# Fitting a minibinder to aminopyrimidine aminohydrolase

This site on a Lactobacillaceae aminopyrimidine aminohydrolase posed a problem of mixed chemistry. Its helices presented aromatic and aliphatic side chains alongside carboxylates, so a binder had to cover greasy surface without stranding charged groups. All structures and binding outcomes here were computed, and none came from an assay.

Target sequence: MVFSQEILTELSDVWQANLKHPFVQEIGEGTLPVEKFKYYMIQDYVYLIDYAKIFALGALKSTDLESMTQFSTILHSTLTDEMALHRQYAAQFNISKETLASAQPAPTTLAYTNYLLSVSQTGGQAELLAALLPCMWGYEAIGKSLSHSPGSKHVLYSQWIEMYSSPEFSALTKWLIQKFDSITAKQTVDQRTHLMNIFKNALRYEVLFWEMAYQEEKWLV

Starting binder: MFGFGIGALPPESLRSFARRVARRLESNPNPFDFFQARLTARRLREKGLGDDARELRRVIRRARQ

Folding the sequences together gives this model.
């Protein structure tokens, strides 16, 4: 069993908590209140800026030109294509570009992005990939789980679901998983235990991100 | 996260994505669908897939009528 499959087996409870979170379930039902989704869109935009930096670190930490090129391509397309699509999708909810540009991270957003950056800066390629994978792979799993739900026919949420259930998104996710499994195939049990913990914490932050959005978290002070 | 970087797709995947985008334009497209399609056509051209880009642009024009 390759390490990525071992992780899903060992972390099945957290994996299921991600899929079953009320925010995610209500997108699938088409019942999520629009204000919670708007909050999520704004925080997700803030998150994407730091998420993009992880791909820059991925390029820096790569040991072969193919991986370096791929991370650089993903970085560029995240900053251009994904953020542009995000702004256009957000506009359908009457969220202005100015609102997105001035948005501040909520406590959970700040903690999550700082965790990802810290792990990615201090670790090698494997640690960086363990931190990145829960987001991309978790979104693929969510998208697929909702692809035949009532939300897949919702006037706005259907576009969100379709993005992550697409074969094209799965192909990008697969590349990251295959890279991770290739690197970890030669690692010791102790090294893989460390990576499992990183993956778990990043996956916990994915669940907390849904909870943040569902509660519309604010700074107490 | 929202979506993915279209420009990160390998050429075969980008062509497949373009066909999916074209099908969305043929069934009650909204402003987001048009934006995504124009972006996809630009990325097709940049990757040397000019014939595919021209075809997608024809579909965009048809859908606007």
């Amino acid at each position: 069993m390759v390490f990525s499959q071992e992780i899903l087996t060992e972390l099945s409870d957290v994996w299921q908590a991600n899929l079953k979170h009320p925010f995610v379930q209500e997108i699938g039902e088409g019942t999520l209140p629009v204000e919670k989704f708007k909050y999520y869109m704004i925080q997700d935009y803030v998150y994407l800026i730091d998420y993009a930096k992880i791909f820059a670190l991925g390029a820096l930490k790569s040991t072969d030109l193919e991986s370096m090129t791929q991370f650089s391509t993903i970085l560029h397309s995240t900053l251009t294509d994904e953020m542009a699509l995000h702004r256009q999708y957000a506009a359908q909810f009457n969220i202005s570009k100015e609102t997105l540009a001035s948005a501040q991270p909520a406590p959970t957003t700040l903690a999550y992005t700082n965790y990802l950056l810290s792990v990615s800066q201090t670790g090698g390629q494997a640690e960086l990939l363990a931190a990145l994978l829960p987001c991309m792979w978790g979104y693929e799993a969510i998208g697929k789980s909702l692809s035949h739900s009532p939300g897949s026919k919702h006037v706005l949420y259907s576009q969100w679901i379709e993005m992550y259930s697409s074969p094209e998104f799965s192909a990008l996710t697969k590349w990251l998983i295959q890279k991770f499994d290739s690197i970890t195939a030669k690692q010791t049990v102790d090294q893989r235990t460390h990576l499992m913990n990183i993956f778990k914490n990043a996956l916990r932050y994915e669940v907390l991100f849904w909870e943040m959005a569902y509660q519309e978290e604010k700074w107490l002070v | 996260m929202f979506g993915f970087g279209i420009g990160a797709l390998p050429p075969e995947s980008l062509r497949s994505f373009a066909r999916r985008v074209a099908r969305r334009l043929e069934s009650n497209p909204n402003p987001f669908d048009f934006f995504q399609a124009r972006l996809t056509a630009r990325r097709l051209r940049e990757k040397g897939l000019g014939d595919d880009a021209r075809e997608l642009r024809r579909v965009i024009r048809r859908a606007r009528q």

The 65-residue binder met the site with an N-terminal loop and two helices. Every change below was made to the binder, starting from the best design so far, the incumbent.

## M1P

With M1P, predicted binding improved over the starting design. At the loop's tip, methionine had made backbone hydrogen bonds to target Y40, D44, Y139 and Y164. Proline kept only the Y164 bond and packed against target Y51, C135 and Y139. Its rigid ring may have suited this aromatic pocket enough to offset the lost bonds. M1P was carried forward.

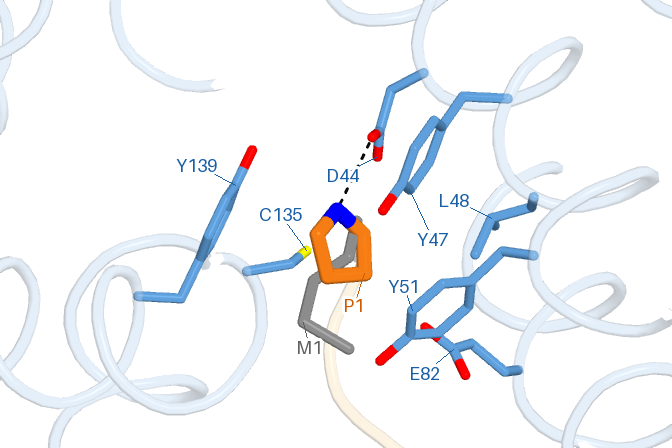
M1P near target Y51, C135 and Y139, with the old side chain gray, the new one orange and target residues blue. Throughout, dashed lines are the polar contacts of just the one model drawn; the description keeps to bonds found in a majority of the models.

## I6N and F17N

Modelling I6N with F17N suggested much poorer binding. The loop's I6 had lain against target L85, and F17 in the first helix against target E168. With two hydrophobic side chains turned polar, no reliable pose emerged, and neither change could be blamed alone.

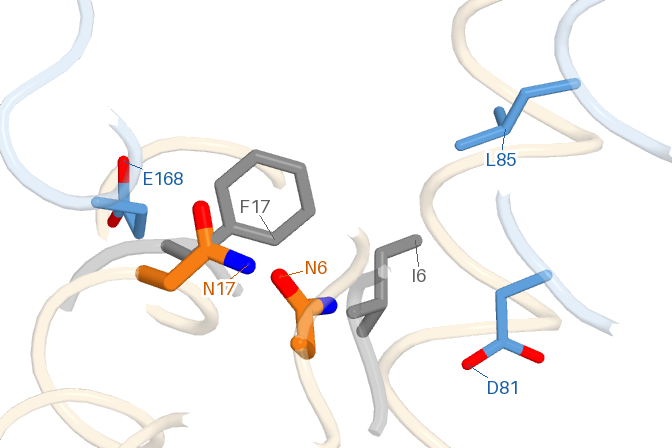
I6N and F17N with target D81, L85 and E168.

## F4S

For F4S, predicted binding went down sharply. The loop phenylalanine had covered target M163, E168, F169 and L172, whereas serine reached only F169. The neighbouring binder residues F2 and G3 also lost backbone bonds. Serine was probably too small and polar for this largely greasy patch.

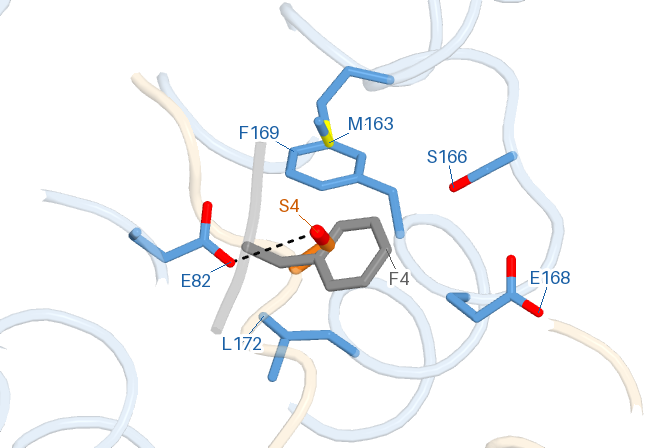
F4S beside target M163, E168, F169 and L172.

## G3R

G3R was predicted to impair binding severely. The glycine backbone had bonded to target Y164. Arginine bonded to target E82 instead and pressed against Y51 and M136, while binder F2 lost target Y89. A long, charged side chain seemed a poor fit for this stretch of loop.

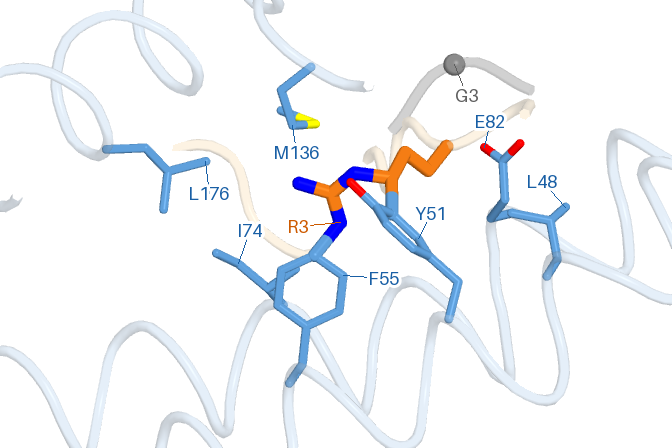
G3R among target Y51, E82 and M136.

## D33F and R43H

The D33F and R43H variant was predicted to be far less able to bind. In the second helix, position 33 lost its hydrogen bond to target Q159, and position 43 traded a salt bridge with target D81 for a hydrogen bond. Several loop contacts went too. Either weakened polar contact could have contributed.

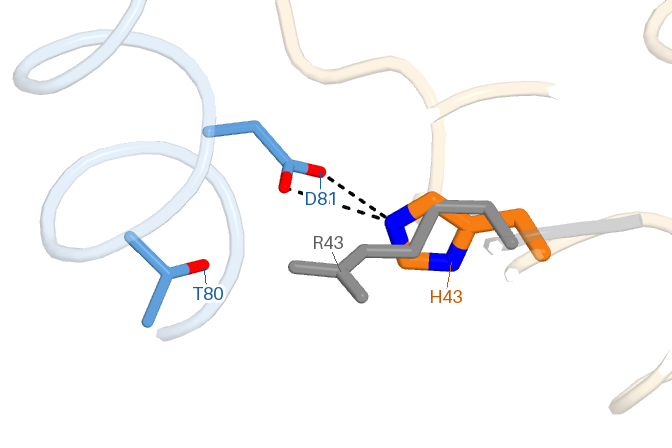
R43H beside target T80 and D81.

## F2T

The computed outcome of F2T was a loss of binding. Phenylalanine had nestled among target L85, H86, Y89, W160 and M163. Threonine hydrogen-bonded to target E82 and lay against Y139, Y164 and F169 instead. The loop's new bonds to E82 apparently could not replace the buried ring.

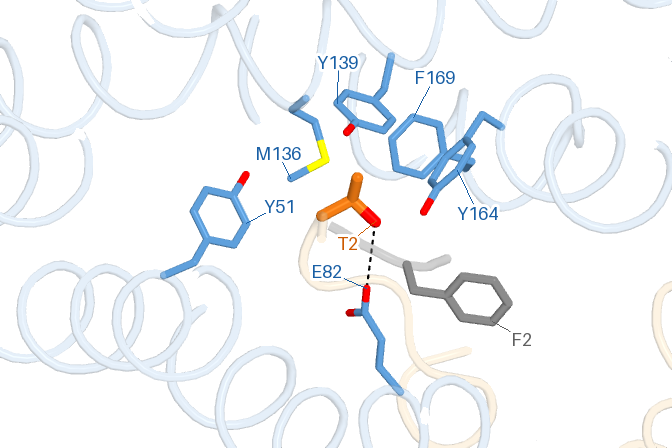
F2T near target E82, Y139, Y164 and F169, with the old binder laid onto the new pose.

## P1T

With P1T, predicted binding deteriorated versus the incumbent. Threonine restored the backbone bonds that methionine had made and contacted target Y47, L48 and Y51, but gave up packing on C135 and Y139. Binder D33 also lost target Q159. Proline's shape again appeared to matter more than extra hydrogen bonds.

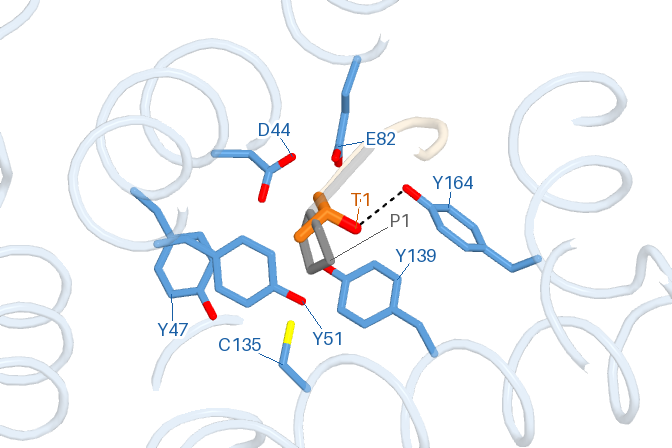
P1T among target D44, Y47, Y51, Y139 and Y164.

## F17V

Modelling F17V suggested much poorer binding. Valine still touched target E168 but lacked the earlier backbone bond to it, and binder F2, I6 and D33 each lost a contact. Such scattered losses hinted that the phenylalanine helped support the binder's own shape.

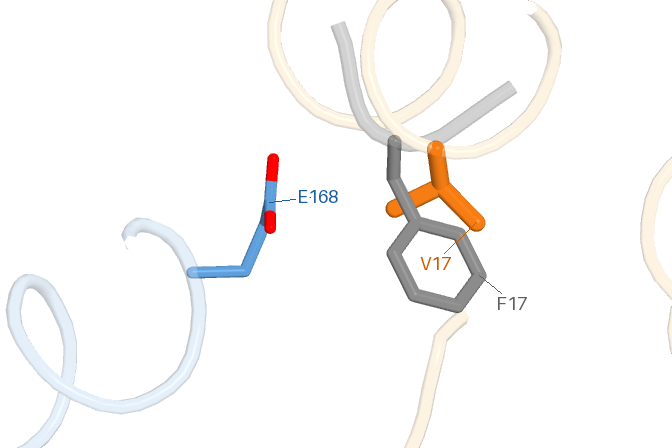
F17V beside target E168.

## L9G and F17Y

For L9G with F17Y, predicted binding fell steeply. The loop's L9 had rested on target E168 and L172, and F17 on E168. The variant could not be placed with confidence. Removing the leucine side chain or adding the ring hydroxyl might each have been responsible.

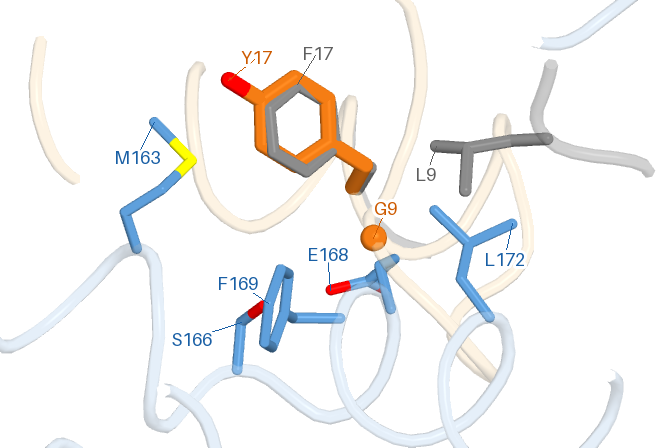
L9G and F17Y near target E168 and L172, with the variant laid onto the earlier design's pose.

## S13L and F35L

S13L with F35L was predicted to improve binding. In the first helix, serine had only grazed target E168, whereas leucine packed against it, plausibly along its methylene groups. In the second, L35 kept phenylalanine's contacts with target A84, L85 and Q88. Binder I6 switched its backbone bond from target D81 to S77, and binder R43 gained a bond to target T80. Credit could not be divided, and both changes were carried forward.

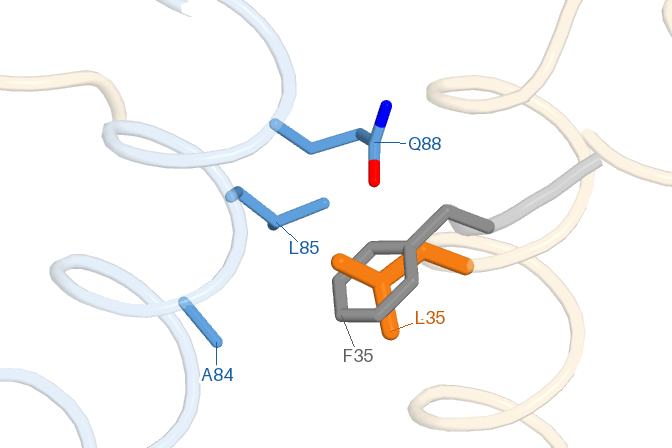
F35L against target A84, L85 and Q88.

## G5M and L35V

The G5M and L35V variant was expected to be far less able to bind. The loop glycine had skimmed target S77 and E82, while methionine lay on F169, and the loop's contacts rearranged. The shorter V35 lost target A84. Loop crowding, reduced helix packing or both could have explained the drop.

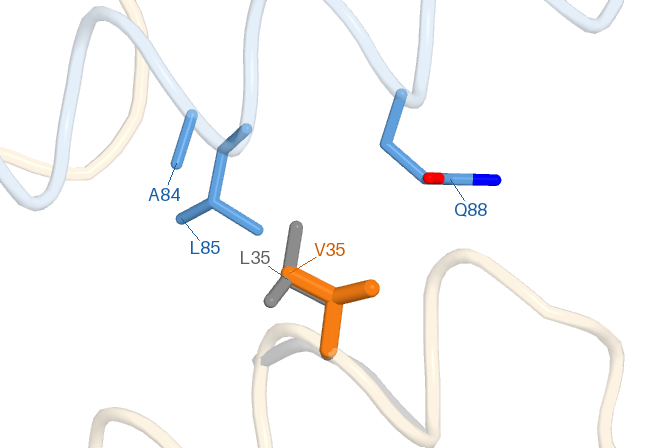
L35V beside target A84, L85 and Q88.

## L39R

The predicted outcome of L39R was a large loss of binding. This second-helix leucine had packed against target D81 and L85, and with arginine no trustworthy pose was found. Despite the nearby carboxylate, the spot seemed to need a compact hydrophobic group.

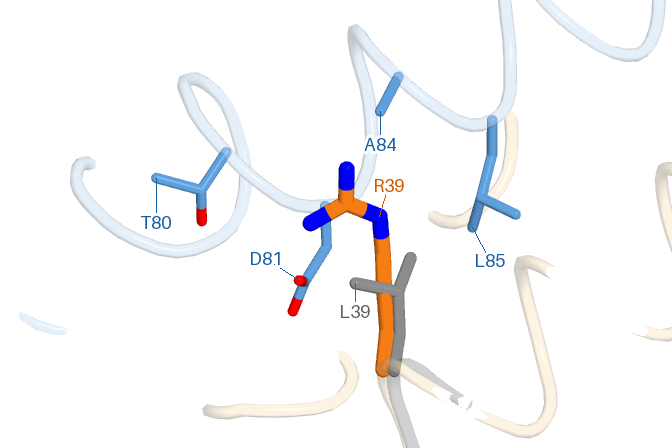
L39R near target D81 and L85.

## I6K and R43D

With I6K and R43D, predicted binding deteriorated greatly. Lysine lost the backbone bond to target S77 and only brushed the surface. At position 43, the salt bridge to target D81 gave way to two neighbouring negative charges, and the pose shifted. Repulsion was a likely contributor, though it was not tested alone.

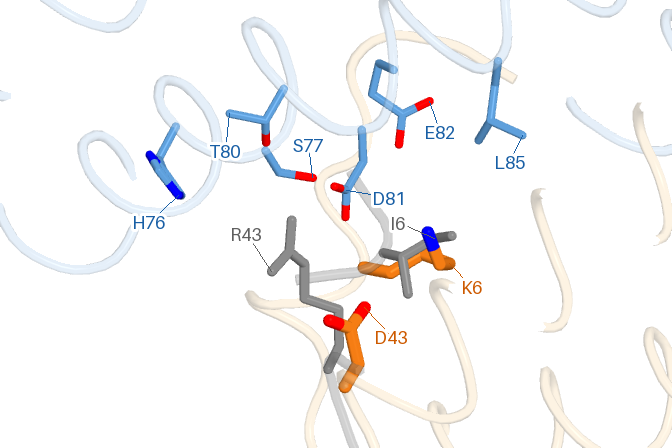
I6K and R43D near target S77, T80 and D81.

## F4V

Modelling F4V suggested better binding. Valine kept target E168 but let go of F169, and binder G3 lost its bond to target Y164. In exchange, binder I6 bonded to target E82, binder A8 reached target T73, and binder N30 bonded to target Q159. Unlike serine, valine stayed hydrophobic, and its compact, branched shape may have let the loop settle. F4V was carried forward.

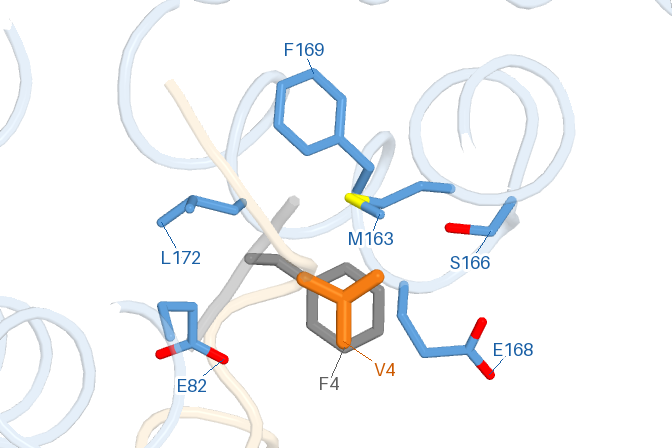
F4V beside target E168 and F169.

## F17P

For F17P, predicted binding dropped sharply. Phenylalanine had packed against target E168, and the proline variant gave no dependable pose. Proline removed the large side chain, as valine had, and probably disrupted the first helix as well.

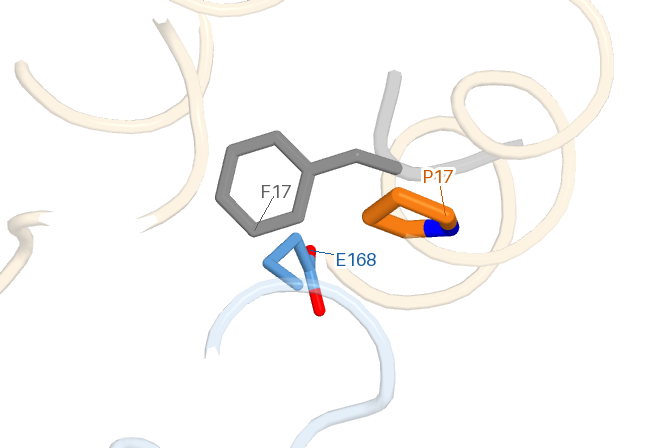
F17P beside target E168.

## F2Y and F32L

F2Y with F32L was expected to impair binding severely. Tyrosine kept target L85 and M163 and met E82, but lost H86 and Y89, while binder P1 lost target M136 and F169. In the second helix, L32 retained target L85, Q88, Y89 and Q159. The contacts pointed toward the added hydroxyl, but the smaller residue at 32 could not be excluded.

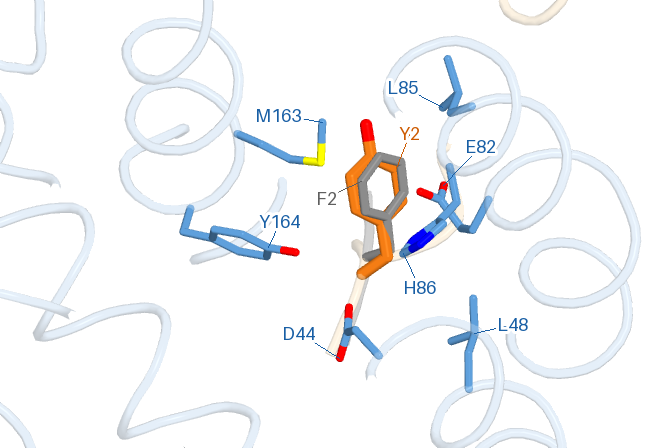
F2Y among target E82, L85, H86 and M163.

## L39M

The L39M variant was predicted to be less able to bind. Methionine touched target D81 and L85 just as leucine had. Binder V4 gained target M163, while binder I6 lost its bond to target S77. These contacts did not clearly explain the loss, though a preference for leucine's compact shape would also fit the arginine result.

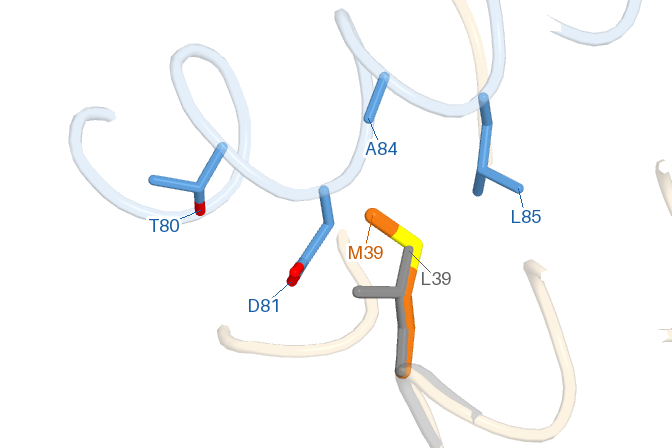
L39M against target D81 and L85.

## R43K

The computed outcome of R43K was a large loss of binding. Arginine had bonded to target T80 and formed a salt bridge with D81, whereas lysine scarcely reached D81. Binder I6 and G7 lost backbone bonds nearby. Positive charge alone was apparently insufficient without the reach and hydrogen bonding of the guanidinium group.

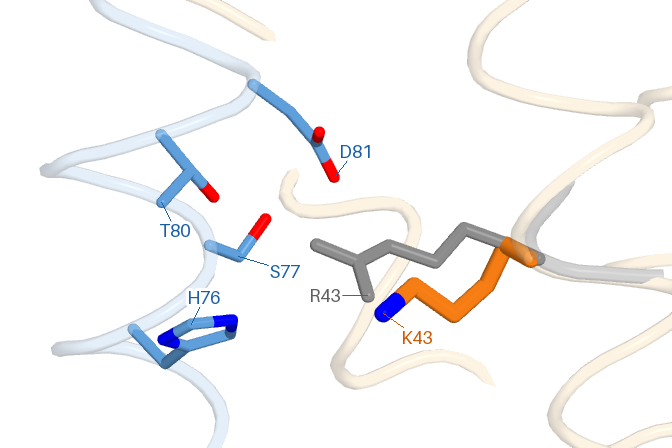
R43K near target T80 and D81.

## The final design

The best design combined M1P, F4V, S13L and F35L, and was predicted to bind far better than the start, with a confidently modelled interface.

Final binder: PFGVGIGALPPELLRSFARRVARRLESNPNPFDFLQARLTARRLREKGLGDDARELRRVIRRARQ

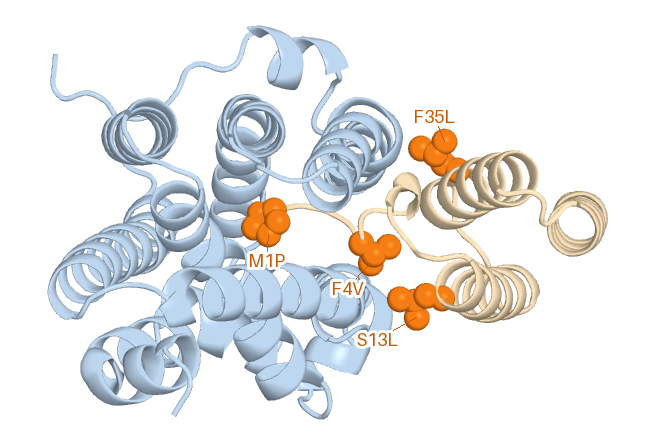
The final complex, with the target pale blue, the binder pale orange and side chains that differ from the start as orange spheres.

## What this target wants from a binder

In the binder's loop, the predictions favored proline at 1 against target Y51, C135 and Y139, and phenylalanine at 2 against target L85, H86, Y89 and M163. They preferred glycine to arginine at 3, and a compact hydrophobic residue at 4. The backbone of binder residues 5 to 7 supplied hydrogen bonds to target S77, D81 and E82.

Around target E168, the favored design placed binder L9, L13 and F17, with a salt bridge from binder R20. Binder R24 paired with target E162, though neither of these arginines was varied. Along the second helix, binder F32, L35 and L39 covered target L85 and its neighbours, and binder R43 held target T80 and D81. Evidence for binder positions 5, 6, 9, 13, 32, 33 and 35 came only from paired changes.

The predictions argued against small polar residues at binder positions 2 and 4, valine or proline at 17, arginine or methionine at 39, and even lysine in place of arginine at 43. Extra hydrogen bonds that came at the cost of hydrophobic fit were not favored.